# Mutating a nanobody against a RelE/ParE family toxin

The target is a bacterial RelE/ParE family toxin from a type II toxin-antitoxin system.

Target sequence: MRTPTFTTRARRDLAEDHAYIEAENPLAADRFALDIFNKIESIAALGLSGVSRSGYGAGLRSIAYRERVIFFRVDENELTVLRVLHGHQDISANDFKQEEN

Starting nanobody, numbered sequentially along the chain: EVQLLESGGGEVQPGGSLRLSCAASGFIIEVSLVSWYRQAPGKQREWVSTIMGKGPIEYAESVKGRFTISRDNAKNTLYLQMSSLRAEDTAVYYCAKFRLDSNPYNPDEVQYWGQGTLVTVKP

Folding the sequences together gives this model.
């Protein structure tokens, strides 16, 4: 069973999304964050494959959930969340370039 | 309103154990980046341990193997189980909440501090 981890960019996505929702409704922001984290944990636990996104990067996969798209890669012991984007965003390969640290 | 309220501090003999609690209100601790910090007399606040959501747990080298961070999501409470306590562990212990993209090793990025709870390890 794989353990979810988050890149620096994924953590920033989650923090920015939380701040956006929190401006209108702080409790809703926390509830949504919890829902997203629980979905990510279920992807790792159930081994959900999602849709291949190799055009944006080798081994990249995605699952849509609650008007977000969760982008991840699976290695032997880890599921790495690279981005959590709004489902209406224009997406390019540059959105998945790895950040140091 | 966000509040963090530490408890469980006290006096203990060297080698003893204490469990600190940090009761959180106004936010959901399960999805938060939270840390324990401590401040010994005359010193700056020092990072002790961090837990992020369901993710990794990290400890300062000086406390590894002796301290355990955990939380109870149903009680919305963060814990620090301290064992094998030493004189140098004497400090006021604080819980701290960060934004998810913050550096938890930088006390300047803390959103909210608790009031602190004093731990004294007797000579």
């Amino acid at each position: 069973m794989r353990t979810p981890t988050f890149t620096t960019r994924a953590r920033r996505d989650l923090a920015e999304d939380h701040a956006y929702i929190e401006a209108e409704n702080p409790l809703a922001a926390d509830r949504f964050a919890l829902d997203i984290f629980n979905k990510i944990e279920s992807i790792a636990a159930l081994g959900l494959s999602g849709v291949s996104r190799s055009g944006y990067g080798a081994g990249l996969r995605s699952i849509a959930y609650r008007e977000r798209v969760i982008f991840f890669r699976v290695d032997e012991n880890e599921l790495t969340v690279l981005r959590v984007l709004h489902g209406h965003q224009d997406i390019s390969a540059n959105d998945f370039k790895q950040e140091e640290n | 309103e966000v509040q963090l309220l530490e408890s469980g501090g006290g006096e203990v003999q060297p080698g003893g154990s204490l469990r600190l609690s940090c009761a959180a209100s106004g936010f959901i601790i399960e999805v938060s980046l939270v840390s324990w910090y401590r401040q010994a007399p005359g010193k700056q606040r020092e990072w002790v341990s961090t837990i992020m959501g369901k993710g990794p747990i990290e400890y300062a080298e000086s406390v590894k193997g002796r301290f355990t961070i955990s939380r109870d999501n149903a009680k919305n409470t963060l814990y620090l189980q301290m064992s094998s306590l030493r004189a140098e562990d004497t400090a006021v212990y604080y819980c701290a909440k960060f934004r998810l993209d913050s550096n938890p090793y930088n006390p300047d990025e803390v959103q909210y501090w608790g009031q602190g709870t004093l731990v004294t390890v007797k000579p």

All structures and outcomes here are computed predictions, not experimental measurements.

## Step 1: V31W

With V31W in place, predicted binding falls. The binder's V31, in CDR1, rests against A33, L34 and F37, a hydrophobic patch on a target helix. With tryptophan there, the model finds no reliable pose. A likely reason is that the indole ring is too large for a space that suits valine. The starting sequence remains the working design.

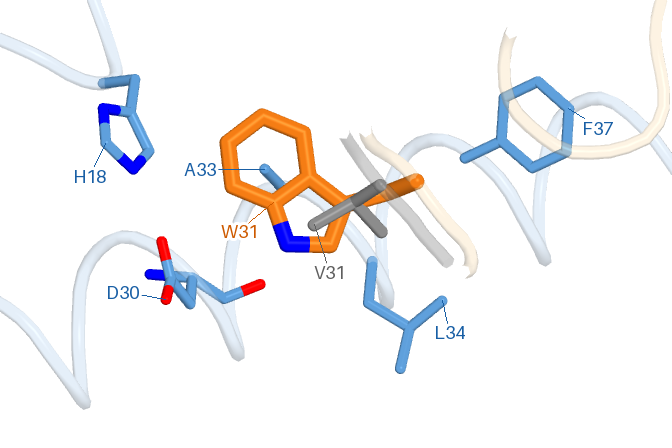
V31W, with the old side chain in gray, the new one in orange, and target H18, D30, A33, L34 and F37 in blue. Only one of the repeated predictions is pictured each time, with dashes for its possible hydrogen bonds; the description keeps to bonds found in a majority of the models.

## Step 2: I28E/R99N

The prediction for I28E/R99N is a setback. In CDR1, I28 lies against target D30 and makes a backbone hydrogen bond to it, while R99 in CDR3 only grazes target A15 and A19. The mutant cannot be placed with confidence. Glutamate beside D30 could be repelled, but either mutation may be responsible, and neither is kept.

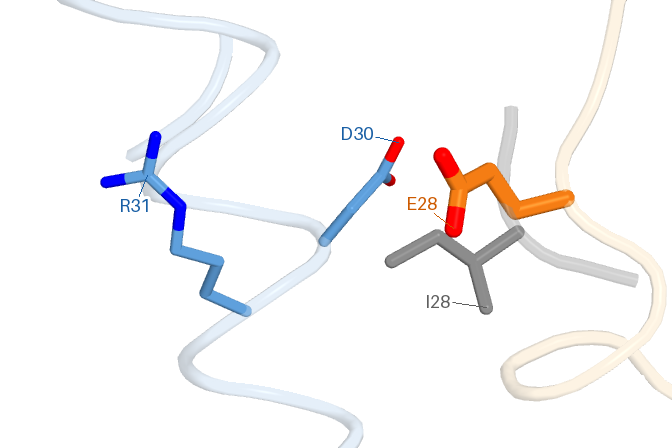
I28E beside target D30 and R31.

## Step 3: F27K/L100W

The predicted binding call for F27K/L100W is a loss. F27 in CDR1 only brushes target D30. L100 in CDR3 does more, nestling against target L14 and A15 with a backbone hydrogen bond to R11. Tryptophan may crowd that helix, although the mutant gives no dependable structure in which to check. Both mutations are dropped.

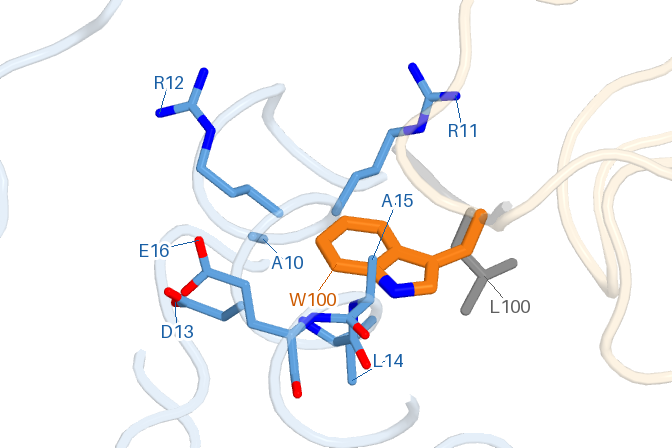
L100W laid onto the earlier pose, along target residues A10 to E16.

## Step 4: R99N

The binder with R99N alone is predicted to underperform the working design. Its placement becomes uncertain, which the arginine's faint contacts with target A15 and A19 do not explain. R99 stays. Since this mutation is harmful by itself, step 2 cannot be read as evidence against I28E.

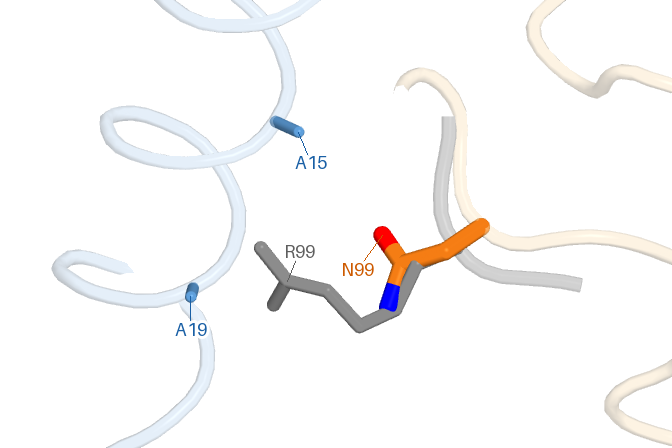
R99N near target A15 and A19.

## Step 5: S32G/M52E

With S32G/M52E in place, modelled binding falls. S32 in CDR1 has no consistent target contact, and M52 in CDR2 leans on target R11. Glutamate might be expected to pair with that arginine, yet no clear pose emerges. Glycine may loosen CDR1, or glutamate may fit poorly in this version of CDR2. The pair is discarded.

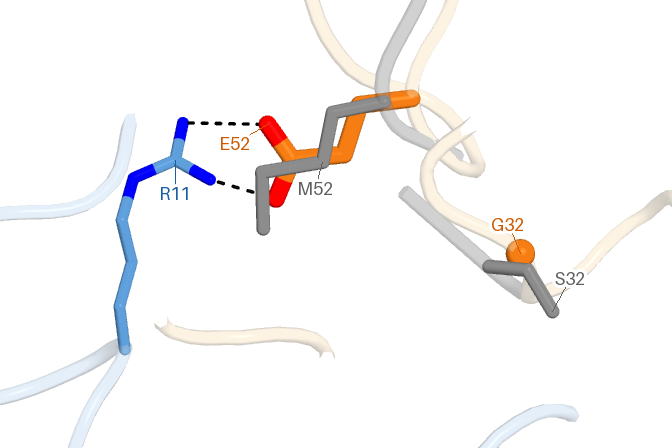
S32G/M52E with target R11.

## Step 6: E30I/D101W

In the model, E30I/D101W amounts to a neutral change. In CDR1, I30 keeps only a trace of the contact that E30 makes with target L34. In CDR3, D101 sits against target A15, whereas W101 reaches target R11 and F37.

The whole binder shifts. Its I28 meets target L27, V31 meets target D30, and R99 forms a salt bridge with target E22. Meanwhile M52 leaves target R11, and L100 leaves target L14 and A15. Gains and losses appear to cancel, and the working design is unchanged.

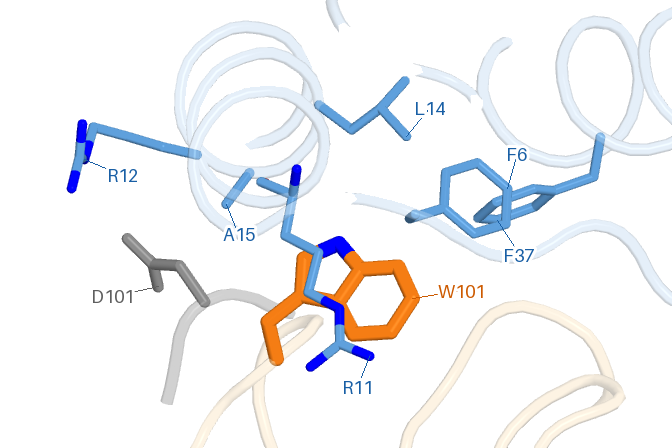
D101W among target F6, R11, R12, L14, A15 and F37.

## Step 7: K54F

The predicted binding call for K54F is a large gain. K54 in CDR2 contacts only target E41, with which it forms a salt bridge. F54 settles between the target's strand residues P4, T5 and F6 and its helix residues F37, I40 and E41.

Burying an aromatic ring in this largely hydrophobic groove probably outweighs losing both the salt bridge and the backbone hydrogen bond from binder S102 to target R11. K54F enters the working design.

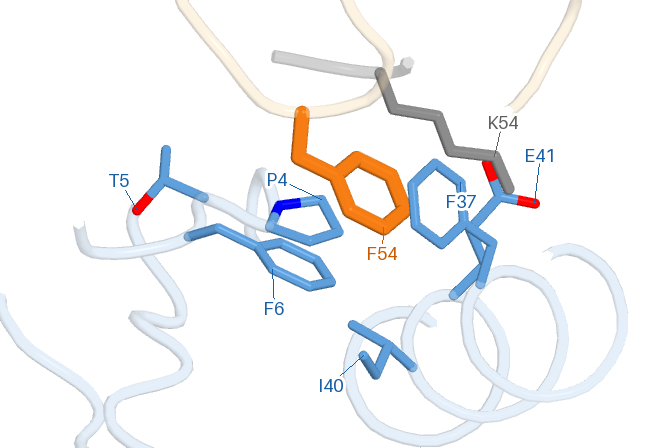
K54F, with the old binder laid onto the new pose, among target P4, T5, F6, F37, I40 and E41.

## Step 8: G53Q/D101G

The binder with G53Q/D101G is predicted to outbind the working design. G53 in CDR2 hardly reaches target F37, but Q53 lies against that ring and hydrogen-bonds to target E41. The neighbouring binder residue, F54, gains a backbone-to-backbone hydrogen bond with target F6. In CDR3, G101 gives up most of the contact with target A15.

The new contacts suggest that CDR2 supplies the benefit, though removing the aspartate could also help. Both mutations are carried forward.

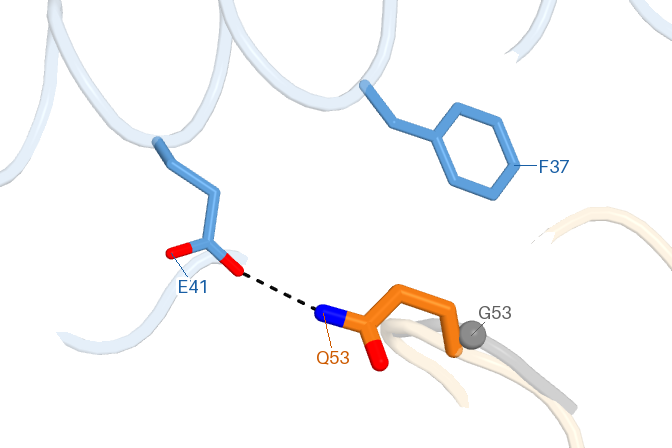
G53Q beside target F37 and E41.

## Step 9: I28V/P56V

With I28V/P56V in place, predicted binding falls sharply. V28 retains the contacts with target D30 but no longer reaches target L34, which I28 touches in the working design. Position 56 has no stable target contact as either residue.

Although binder L100 picks up target H18, CDR2 loses ground: M52 parts from target R11, Q53 loses its hydrogen bond to target E41, and F54 no longer packs against target T5. Proline may hold this loop in shape, but its role is not isolated. Neither mutation is kept.

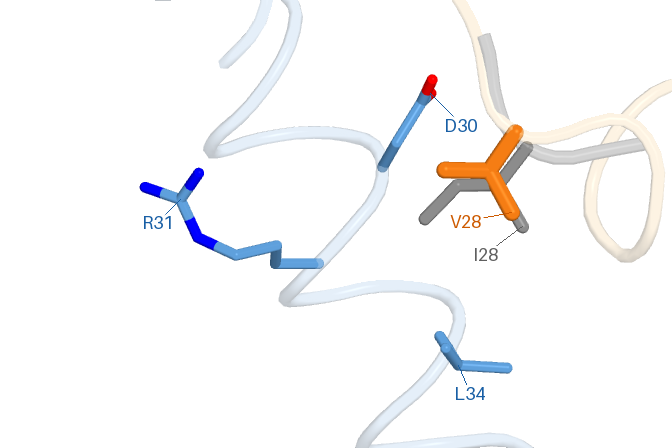
I28V near target D30, R31 and L34.

## Step 10: M52E/Q53K

The prediction for M52E/Q53K is a neutral change. E52 still lies against target R11 and adds a salt bridge to it. K53 stays on target F37 and exchanges the hydrogen bond to target E41 for a salt bridge. Both K53 and F54 gain backbone hydrogen bonds to target R11, and L100 meets target H18.

The cost of stripping water from charged groups may offset these new pairings. The working design keeps M52 and Q53.

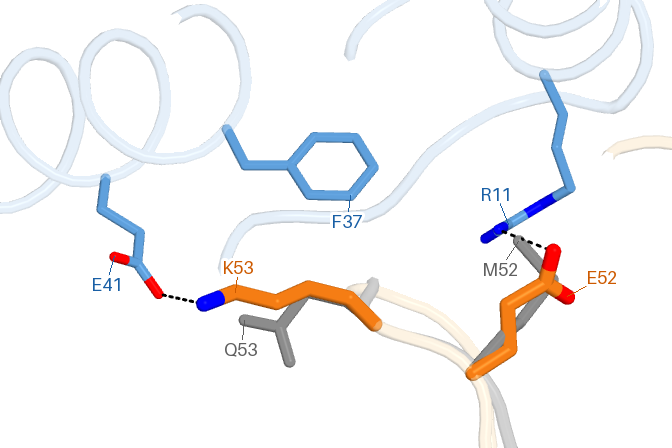
M52E/Q53K with target R11, F37 and E41.

## Step 11: I28K/F54Q

The modelled binding call for I28K/F54Q is a large loss. Lysine replaces the isoleucine resting on target D30 and L34, and glutamine replaces the ring in the target's groove. No trustworthy pose remains. Given step 7, losing the ring is the likelier cause, though I28K may contribute. Both are rejected.

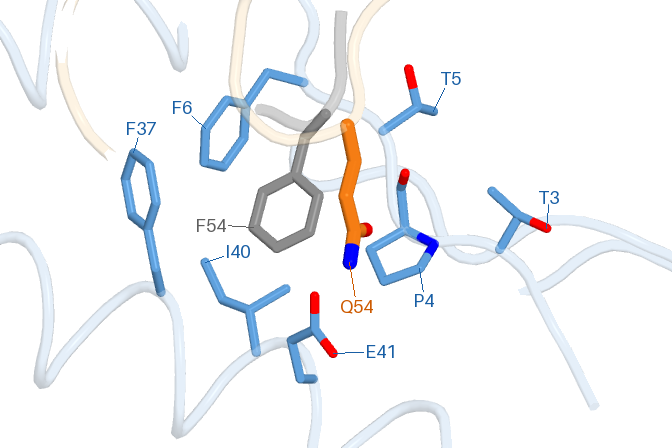
F54Q laid onto the earlier pose, with target T3 to F6, F37, I40 and E41.

## Step 12: I28Y/F54S

The binder with I28Y/F54S is predicted to fall far short of the working design. Again the model cannot settle on a complex. Serine is small and polar, so it would presumably leave the groove beside target F6, F37 and I40 unfilled. The effect of a bulky tyrosine near target D30 cannot be separated from this. I28 and F54 stay.

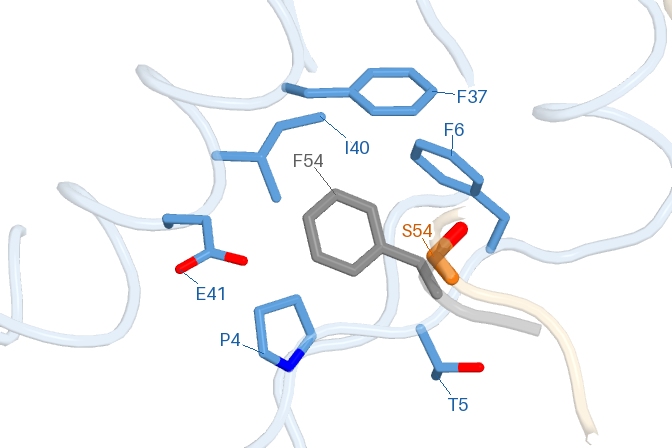
F54S laid onto the earlier pose, with target P4, T5, F6, F37, I40 and E41.

## Step 13: F27K/E30M

With F27K/E30M in place, computed binding falls. K27 trades a glancing contact with target D30 for a salt bridge to target E22. M30 keeps the contact with target L34 and extends to F37. However, binder I28 stops packing against target D30, so the new contacts may come at the expense of how CDR1 sits. The pair is dropped.

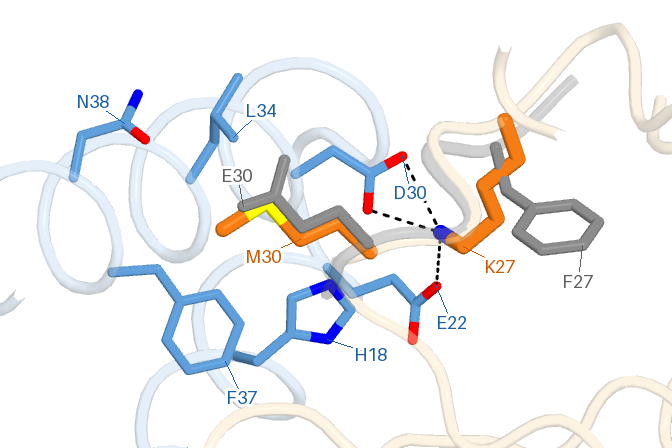
F27K/E30M with target H18, E22, D30, L34, F37 and N38.

## Step 14: E30R

In the model, E30R comes out neutral. Like glutamate, R30 lies along target L34, and it adds a hydrogen bond to target N38 and a salt bridge to target E41. Binder L100 also meets target H18. The polar bonds may only repay the cost of desolvating and fixing a flexible arginine. E30 is retained.

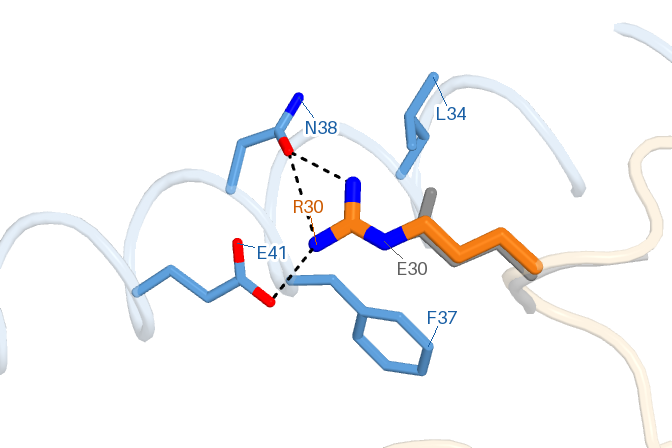
E30R beside target L34, F37, N38 and E41.

## Step 15: M52E/G55R

The predicted binding call for M52E/G55R is a gain. E52 again adds a salt bridge to its packing against target R11. G55 in CDR2 has no lasting target contact, whereas R55 lies against target F6 and R11 and hydrogen-bonds to the F6 backbone. In CDR3, L100 meets target H18, and S102 recovers its backbone hydrogen bond to target R11.

R55 brings a positive charge close to target R11, and E52 may ease that repulsion. Such dependence on context would fit M52E appearing in a loss in step 5 and a tie in step 10, though neither mutation is tested alone. Both join the working design.

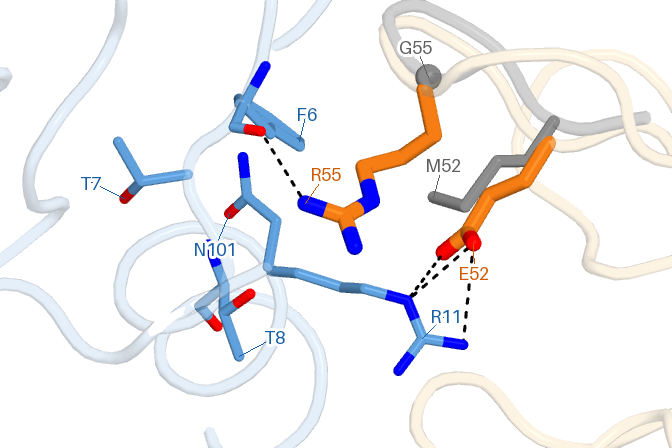
M52E/G55R with target F6, T7, T8, R11 and N101.

## Step 16: I28L/G101E

The binder with I28L/G101E is predicted to underperform the working design by a wide margin. L28 preserves the contacts with target D30. Like glycine, E101 only skims target R11 and A15, now along with R12.

The losses lie elsewhere. Binder E52 stops packing against target R11, R55 loses its hydrogen bond to the target F6 backbone, and S102 loses its bond to target R11. E101 may disturb the arrangement around that arginine, but I28L cannot be excluded. Neither is kept.

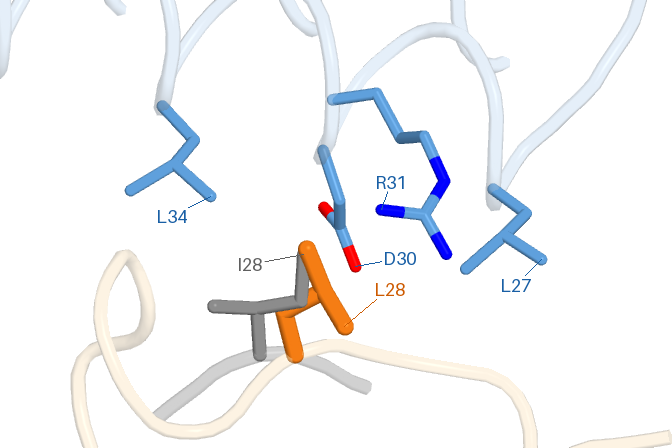
I28L near target L27, D30, R31 and L34.

## The final design: M52E/G53Q/K54F/G55R/D101G

The best design is the one from step 15. It is predicted to bind far better than the starting nanobody, and its interface is modelled with confidence.

Final sequence: EVQLLESGGGEVQPGGSLRLSCAASGFIIEVSLVSWYRQAPGKQREWVSTIEQFRPIEYAESVKGRFTISRDNAKNTLYLQMSSLRAEDTAVYYCAKFRLGSNPYNPDEVQYWGQGTLVTVKP

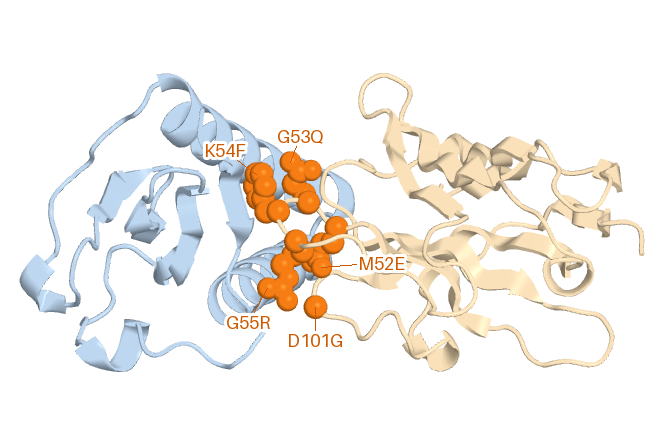
The final complex, with the target in pale blue, the binder in pale orange and the side chains that differ from the start as orange spheres.

## What this target wants from a binder

Above all, the predictions favor phenylalanine at binder position 54, filling the groove lined by target P4, F6, F37 and I40. Around it, they favor glutamine at 53 against target F37 and E41, and glutamate at 52 together with arginine at 55 near target R11 and F6.

In CDR1, they favor a compact hydrophobic residue at 31 against target A33, L34 and F37. Isoleucine is the safest choice at 28, although it is never mutated alone. In CDR3, they favor keeping R99, with leucine at 100 on target A15 and H18, glycine at 101, and S102 bonded to target R11.

The predictions argue against tryptophan at 31 and asparagine at 99. From paired mutations, they also caution against polar residues at 54, lysine at 27, tryptophan at 100, glutamate at 101 and replacing P56. Extra salt bridges to target E22 or E41 bring no predicted gain in these variants, so filling the hydrophobic groove comes first.